# Tuning a minibinder against a YprB ribonuclease H-like protein

The target is a YprB ribonuclease H-like domain-containing protein from the Patescibacteria group, and the sequence used may be one domain of it.

Target: MAGKEVVLDIETANTFQEVGAYDHSKLVISVIGCYFYETDEYKAYETHELADLWPRLERCDRIIGYNTKGFDLPVMNNYYPGNFLTFSNLDIMEEIERSLGHRLKLDDVASACLGYGKTGHGLQAVEWWKQGKKDEVKKYCLDDVRVTKELYEYGLKYQALAYADRLGGRKGIPVDFVHKAAEKATINLTMPF

Starting minibinder, 63 residues: MVKIIIPNANPDQKELFEEDPDIHESVKKYGGSMEISEDITFYFETESDAYGFLDPLVFYWYK

The two are predicted to dock like this:
Amino acid sequence: MAGKEVVLDIETANTFQEVGAYDHSKLVISVIGCYFYETDEYKAYETHELADLWPRLERCDRIIGYNTKGFDLPVMNNYYPGNFLTFSNLDIMEEIERSLGHRLKLDDVASACLGYGKTGHGLQAVEWWKQGKKDEVKKYCLDDVRVTKELYEYGLKYQALAYADRLGGRKGIPVDFVHKAAEKATINLTMPF
Amino acid sequence: MVKIIIPNANPDQKELFEEDPDIHESVKKYGGSMEISEDITFYFETESDAYGFLDPLVFYWYK
């Protein structure tokens, strides 16, 4: 994986319950965690550091995440003059939904594919941030980035993900994570003249 | 009353929600209920309860 792809995940300082609306424009970012394939680097960014992040995302080949189109990118747009949804994106949950007709918890897919899953609990990062435990939030965020990265690599390798049903049976989820932009070796122009 | 609706859920999705202890615990925590029919519907008395239920779903479980 020598491309310029970036795996990312965000944490917020507040919740929908706290803002009294299901409205991503009212959420405040605490941390954006990234893994950059180009440099083989994990890095966490606070909001005052986002000016260093935006150019790296603008130059990347594809943003990779889990429900990023439904959550992370809309919240990140509060801090960016453009629209990250227009970037090339791979949303692993979107691909699962396309394949199965429904969504799955990240932890269920990661456990079945990798033998381990997420660390911690969903709203714990919000509470840690309020307590000033920034290092814990960053570590938690980067752990989730690592899980997402490894799940992406699994899906590339096997052209499938997996999950366990309630009876312990393992079910396959066909996916295609290959980036089409990396395959643009031929340009065919057909004009309607 | 406030509803959260997952429309046209397929049988596998209905089974996952019906058997999910995290979902049941969260519904109970916010005083809601879950109805599984053609859709999966969650009912809550207030918006605050509904958003409290929704937060871990969006921020953690399905993210």

The binder lays helix 3 against a surface formed by target Thr15, Phe16, Tyr22, Phe71 and Leu123, and its terminal Lys63 reaches target Asp9 and Asp72. Nearer the binder's N-terminus, acidic side chains face target Lys105 and Arg166.

All structures and binding effects here are computed predictions, not measurements. Each design is built on, and compared with, the best so far, called the incumbent.

## 1. Gly52→His + Phe59→Ser + Trp61→Gln

With Gly52→His + Phe59→Ser + Trp61→Gln, computed binding drops sharply. In the incumbent, binder Gly52 grazes target Gln17, Phe59 nestles among target Phe16, Phe71 and Leu123, and Trp61 lies against target Lys105. The mutant cannot be placed reliably on the target, so lost hydrophobic contact is only a plausible cause.

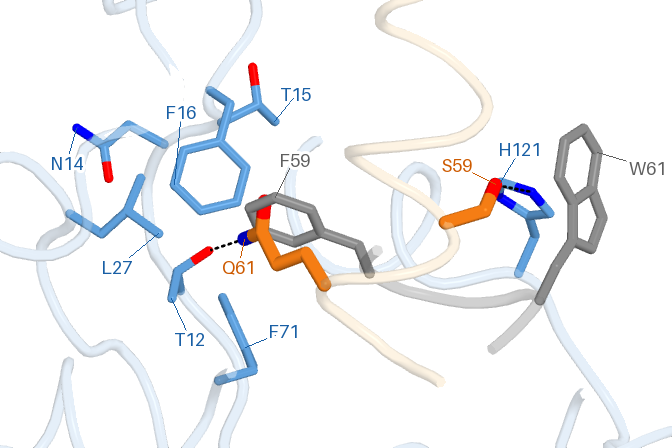
Phe59→Ser and Trp61→Gln, with old side chains gray, new ones orange, and target residues including Phe16, Leu27 and Phe71 blue. Here and below, any dashes link polar atoms that lie close in one sampled model; the text goes by what most predictions agree on, which may be fewer bonds.

## 2. Asp55→Gln

Asp55→Gln sends computed binding far down. This helix 3 aspartate hydrogen-bonds to target Thr15 and the backbone of Phe16 and Gln17. Glutamine keeps only the Phe16 bond, and binder Val58 and Phe59 lose some contacts. A short carboxylate probably suits these backbone groups better than a longer, neutral amide.

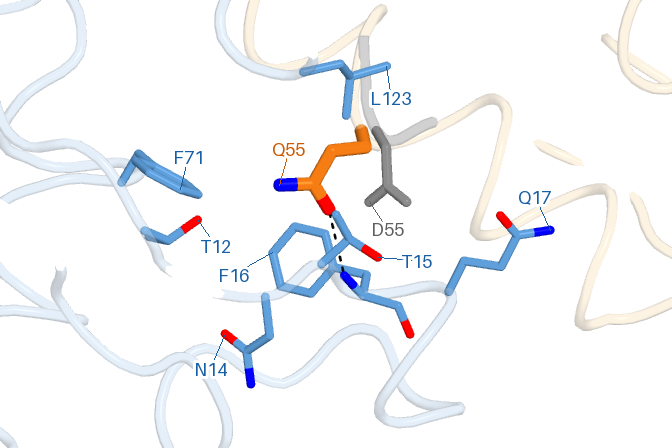
Asp55→Gln with target Thr15, Phe16 and Gln17.

## 3. Phe59→Tyr

Computed binding goes down with Phe59→Tyr. Tyrosine gains hydrogen bonds to target Thr12 and the backbone of Asn14 and Gly122, but gives up contact with Thr15 and Leu27. Neighboring binder Tyr60 also loses its bonds to target Lys118 and Gly120. Accommodating the hydroxyl may cost more than the new bonds repay.

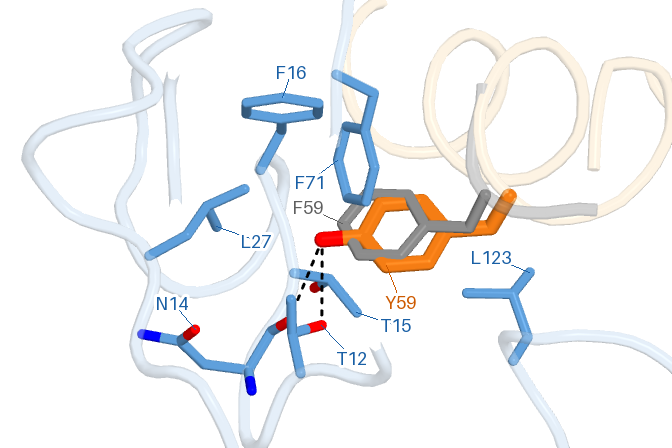
Phe59→Tyr with target Thr12, Asn14, Phe16 and Phe71.

## 4. Asp22→Ser

Asp22→Ser lowers computed binding. The salt bridge from this helix 2 position to target Lys105 becomes a hydrogen bond. Serine still reaches the lysine, which suggests that the negative charge itself is useful.

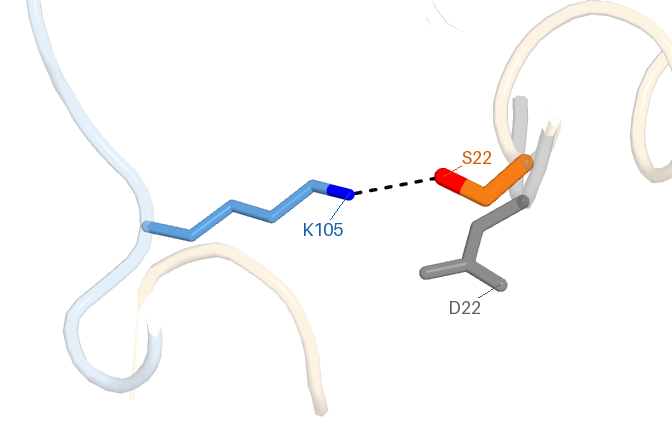
Asp22→Ser with target Lys105.

## 5. Gln13→Met

After Gln13→Met, computed binding falls. Both side chains rest against target His102 from helix 1, so the contacts do not explain the decline. The starting design remains the incumbent.

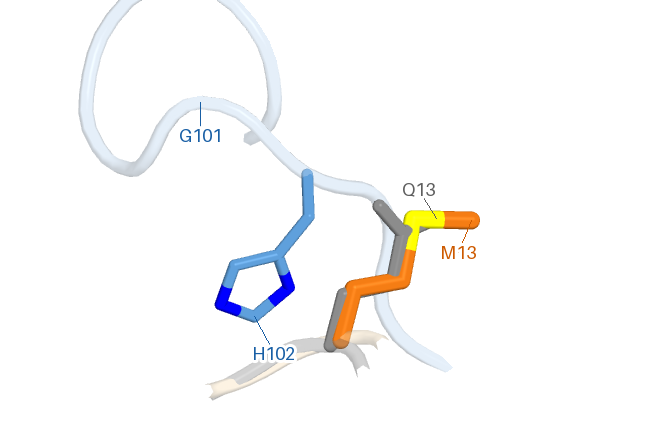
Gln13→Met with target Gly101 and His102.

## 6. Pro56→Asp

Pro56→Asp raises computed binding, and this design becomes the incumbent. Either residue only brushes target Leu123. Nearby, binder Phe59 gains a backbone hydrogen bond with target Gly122, while binder Tyr60 loses target Lys118. The same shifts accompany the decline in design 4, so they cannot alone explain the gain. Proline lacks the backbone NH that helices use for hydrogen bonding, and replacing it may relieve strain in helix 3.

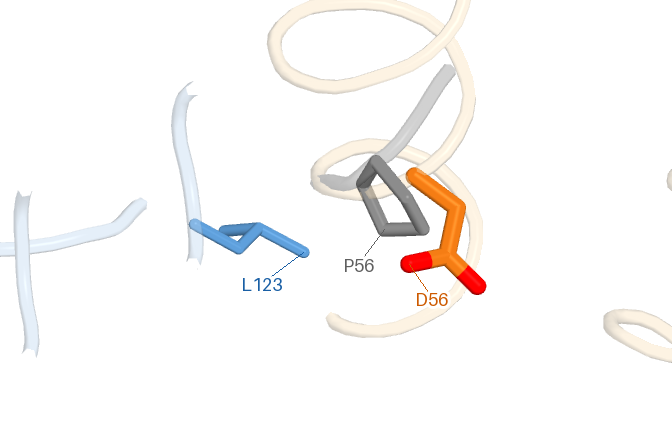
Pro56→Asp with target Leu123.

## 7. Val58→Ile

Val58→Ile leaves computed binding about level. Isoleucine retains valine's contacts with target Phe16 and Phe71 and also reaches Tyr22. This aromatic patch seems to have room for the extra carbon without rewarding it, and the incumbent keeps valine.

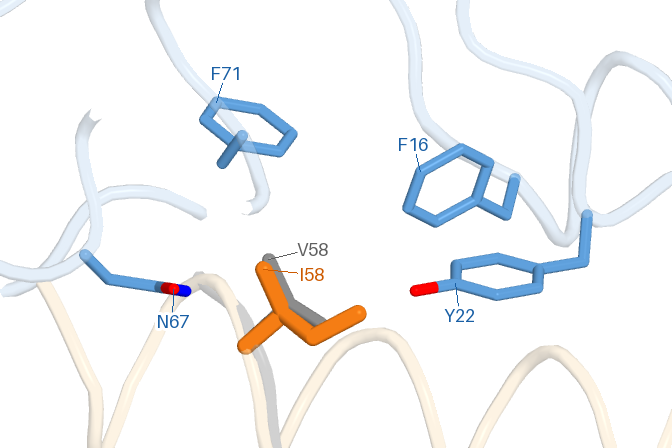
Val58→Ile with target Phe16, Tyr22 and Phe71.

## 8. Gln13→Glu + Phe59→Leu + Tyr60→His

Computed binding goes up with Gln13→Glu + Phe59→Leu + Tyr60→His, and all three join Asp56 in the incumbent. Binder Glu13 keeps the contact with target His102. Leu59 stays among target Phe16, Phe71 and Leu123, trading contacts with Thr12 and Gly122 for Thr15.

Where binder Tyr60 only leans on target His121, His60 also hydrogen-bonds to the backbone of target Gly122 and, through its own backbone, to Lys118. Smaller side chains may let the end of the helix settle more comfortably, but no mutation can be credited separately.

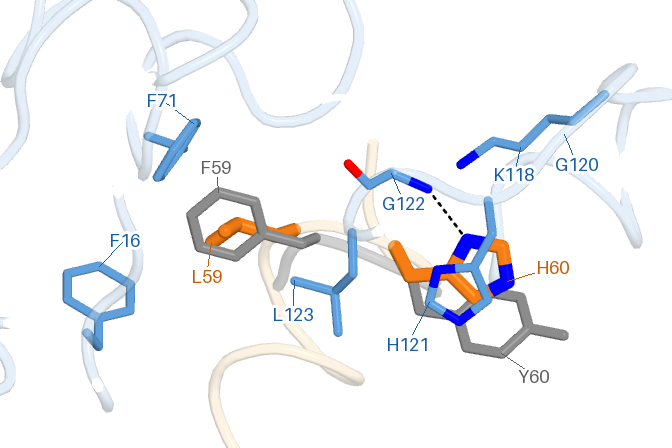
Phe59→Leu and Tyr60→His with target Phe16, Phe71, Lys118, His121 and Gly122.

## 9. Lys63→Phe

Lys63→Phe brings a steep fall in computed binding. The terminal lysine forms a salt bridge with target Asp9, hydrogen-bonds to the Ile10 backbone and contacts Phe71 and Lys118. Phenylalanine finds no lasting partner. This acidic part of the site appears to need the positive charge and hydrogen-bond donor that a phenyl ring cannot supply.

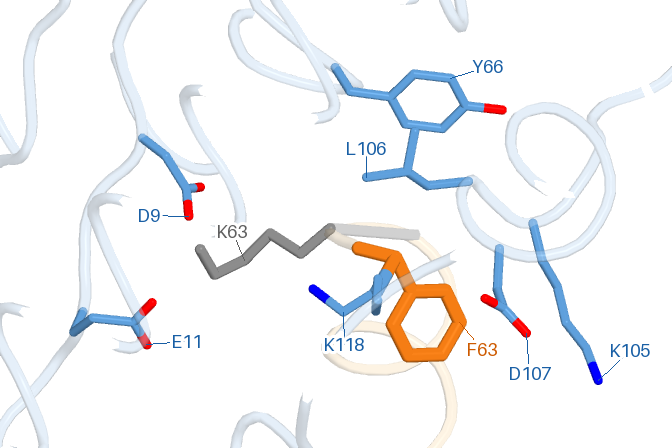
Lys63→Phe with target Asp9, Glu11 and Lys118.

## 10. Glu15→Tyr

Computed binding hardly moves with Glu15→Tyr, so the incumbent stands. On helix 1, tyrosine still lies against target Arg166 but cannot form glutamate's salt bridge. Either that bridge contributes little, or contact between the ring and the arginine compensates.

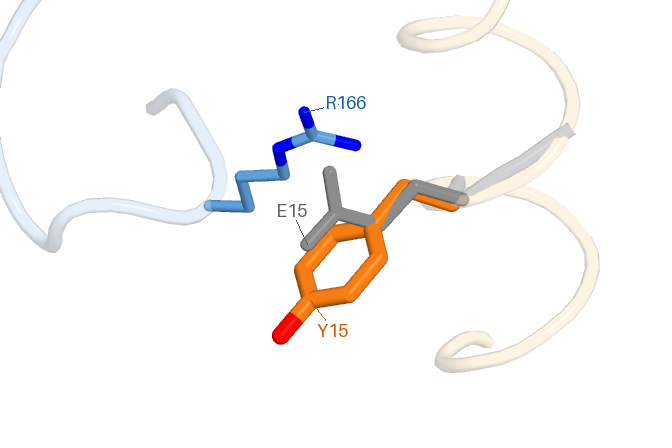
Glu15→Tyr with target Arg166.

## 11. Leu59→Glu

With Leu59→Glu, computed binding goes far down. Glutamate abandons target Phe16, Phe71 and Leu123 for a salt bridge with Lys118 and hydrogen bonds to Tyr140 and the Gly122 backbone. Binder Val58 also loses target Phe16. The new polar bonds apparently cannot make up for vacating the hydrophobic pocket.

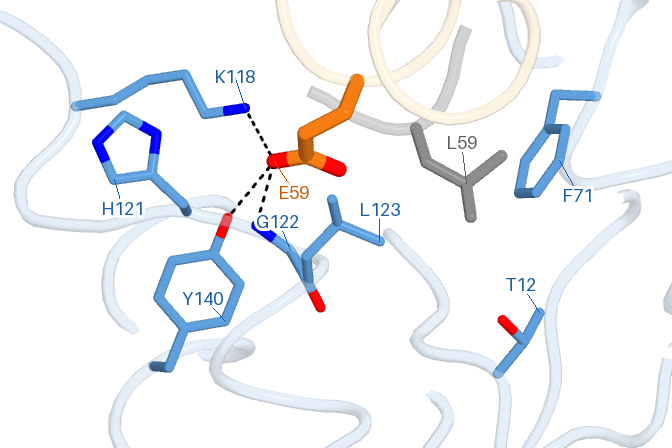
Leu59→Glu with target Phe71, Lys118, Gly122 and Tyr140.

## 12. Trp61→Leu

Trp61→Leu keeps computed binding roughly unchanged and is not carried forward. Leucine preserves both the contact with target Lys105 and the backbone-to-backbone hydrogen bond with Leu106. The large indole ring therefore seems dispensable at this end of helix 3.

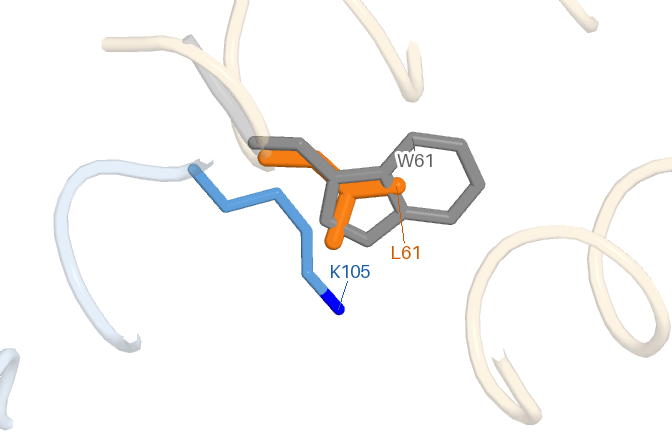
Trp61→Leu with target Lys105.

## 13. Asp55→Asn + Leu59→His + His60→Ile

Asp55→Asn + Leu59→His + His60→Ile cuts computed binding severely. Like glutamine before it, binder Asn55 loses the hydrogen bonds to target Thr15 and Gln17. His59 no longer touches target Phe16 or Phe71, and Ile60 retains only target His121. Binder Trp61 also loses its backbone bond to target Leu106. Asparagine is about the size of aspartate, so its lost bonds hint that charge matters at position 55, although any of the mutations could drive the fall.

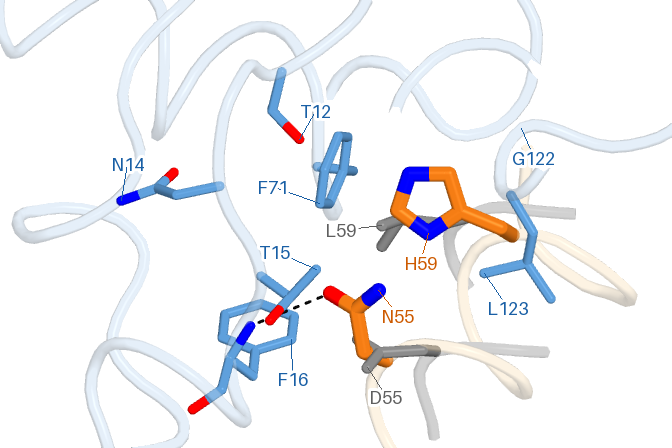
Leu59→His and Asp55→Asn with target Thr15, Phe16, Phe71 and Leu123.

## 14. Glu15→Tyr + Leu16→His + Trp61→Glu

Computed binding plunges with Glu15→Tyr + Leu16→His + Trp61→Glu. Binder Tyr15 again gives up the salt bridge to target Arg166. Also on helix 1, His16 loses leucine's contact with target Tyr163 and merely skims His102. Binder Glu61 gains a salt bridge to target Lys105 but loses the backbone bond with Leu106. Because Glu15→Tyr alone is neutral, suspicion falls on the other two mutations, whose effects cannot be separated.

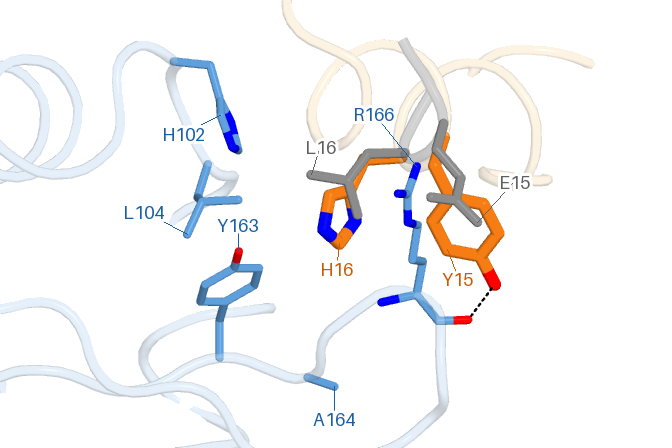
Leu16→His and Glu15→Tyr with target His102, Tyr163 and Arg166.

## 15. Asp20→Tyr + Leu59→Met + Trp61→Asp

Asp20→Tyr + Leu59→Met + Trp61→Asp produces a large drop in computed binding. In a binder loop, Tyr20 replaces a like-charge approach to target Asp108 with a hydrogen bond, but sacrifices the salt bridge to Lys105. Binder Met59 keeps leucine's pocket contacts, while neighboring His60 loses its bonds to target Lys118 and Gly122. Binder Asp61, like Glu61, lacks the backbone bond with target Leu106. The cost may be spread across these changes.

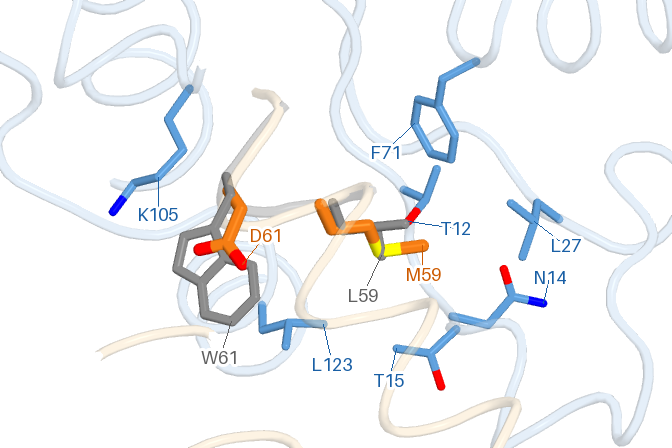
Leu59→Met and Trp61→Asp with target Thr15, Phe71, Lys105 and Leu123.

## The final design and what the target favors

Design 8 is the best overall. It carries Gln13→Glu + Pro56→Asp + Phe59→Leu + Tyr60→His, its computed binding is far above that of the start, and its interface is predicted with confidence.

Final minibinder: MVKIIIPNANPDEKELFEEDPDIHESVKKYGGSMEISEDITFYFETESDAYGFLDDLVLHWYK

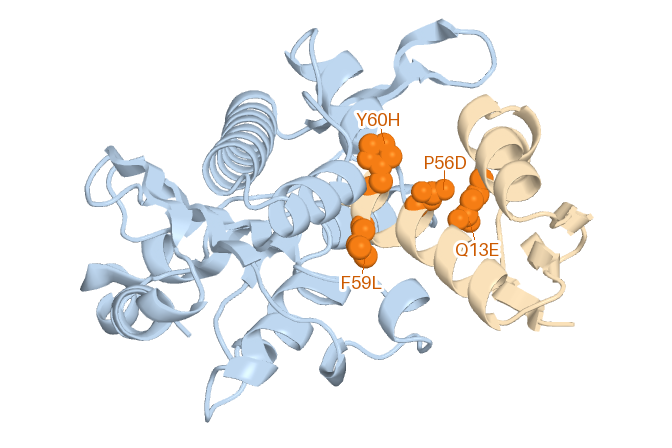
The final complex, with the target pale blue, the binder pale orange and side chains that differ from the start as orange spheres.

The predictions favor an interface carried by binder helix 3 and the C-terminus. Position 55 is best as aspartate, bonded to target Thr15 and the adjoining backbone. Position 59 calls for a nonpolar side chain, such as leucine or phenylalanine, among target Phe16, Phe71 and Leu123. Position 63 favors lysine facing target Asp9. In support, aspartate does better than proline at binder position 56, and better than serine at 22, opposite target Lys105. Binder Glu13 and His60 belong to the favored combination but are untested alone.

There is latitude for tyrosine at binder position 15, isoleucine at 58 and leucine at 61. The predictions argue against methionine at 13, glutamine at 55, tyrosine or glutamate at 59, and phenylalanine at 63. Acidic residues at 61 also look risky, since they coincide with loss of the backbone bond to target Leu106, though that evidence comes only from combined mutations.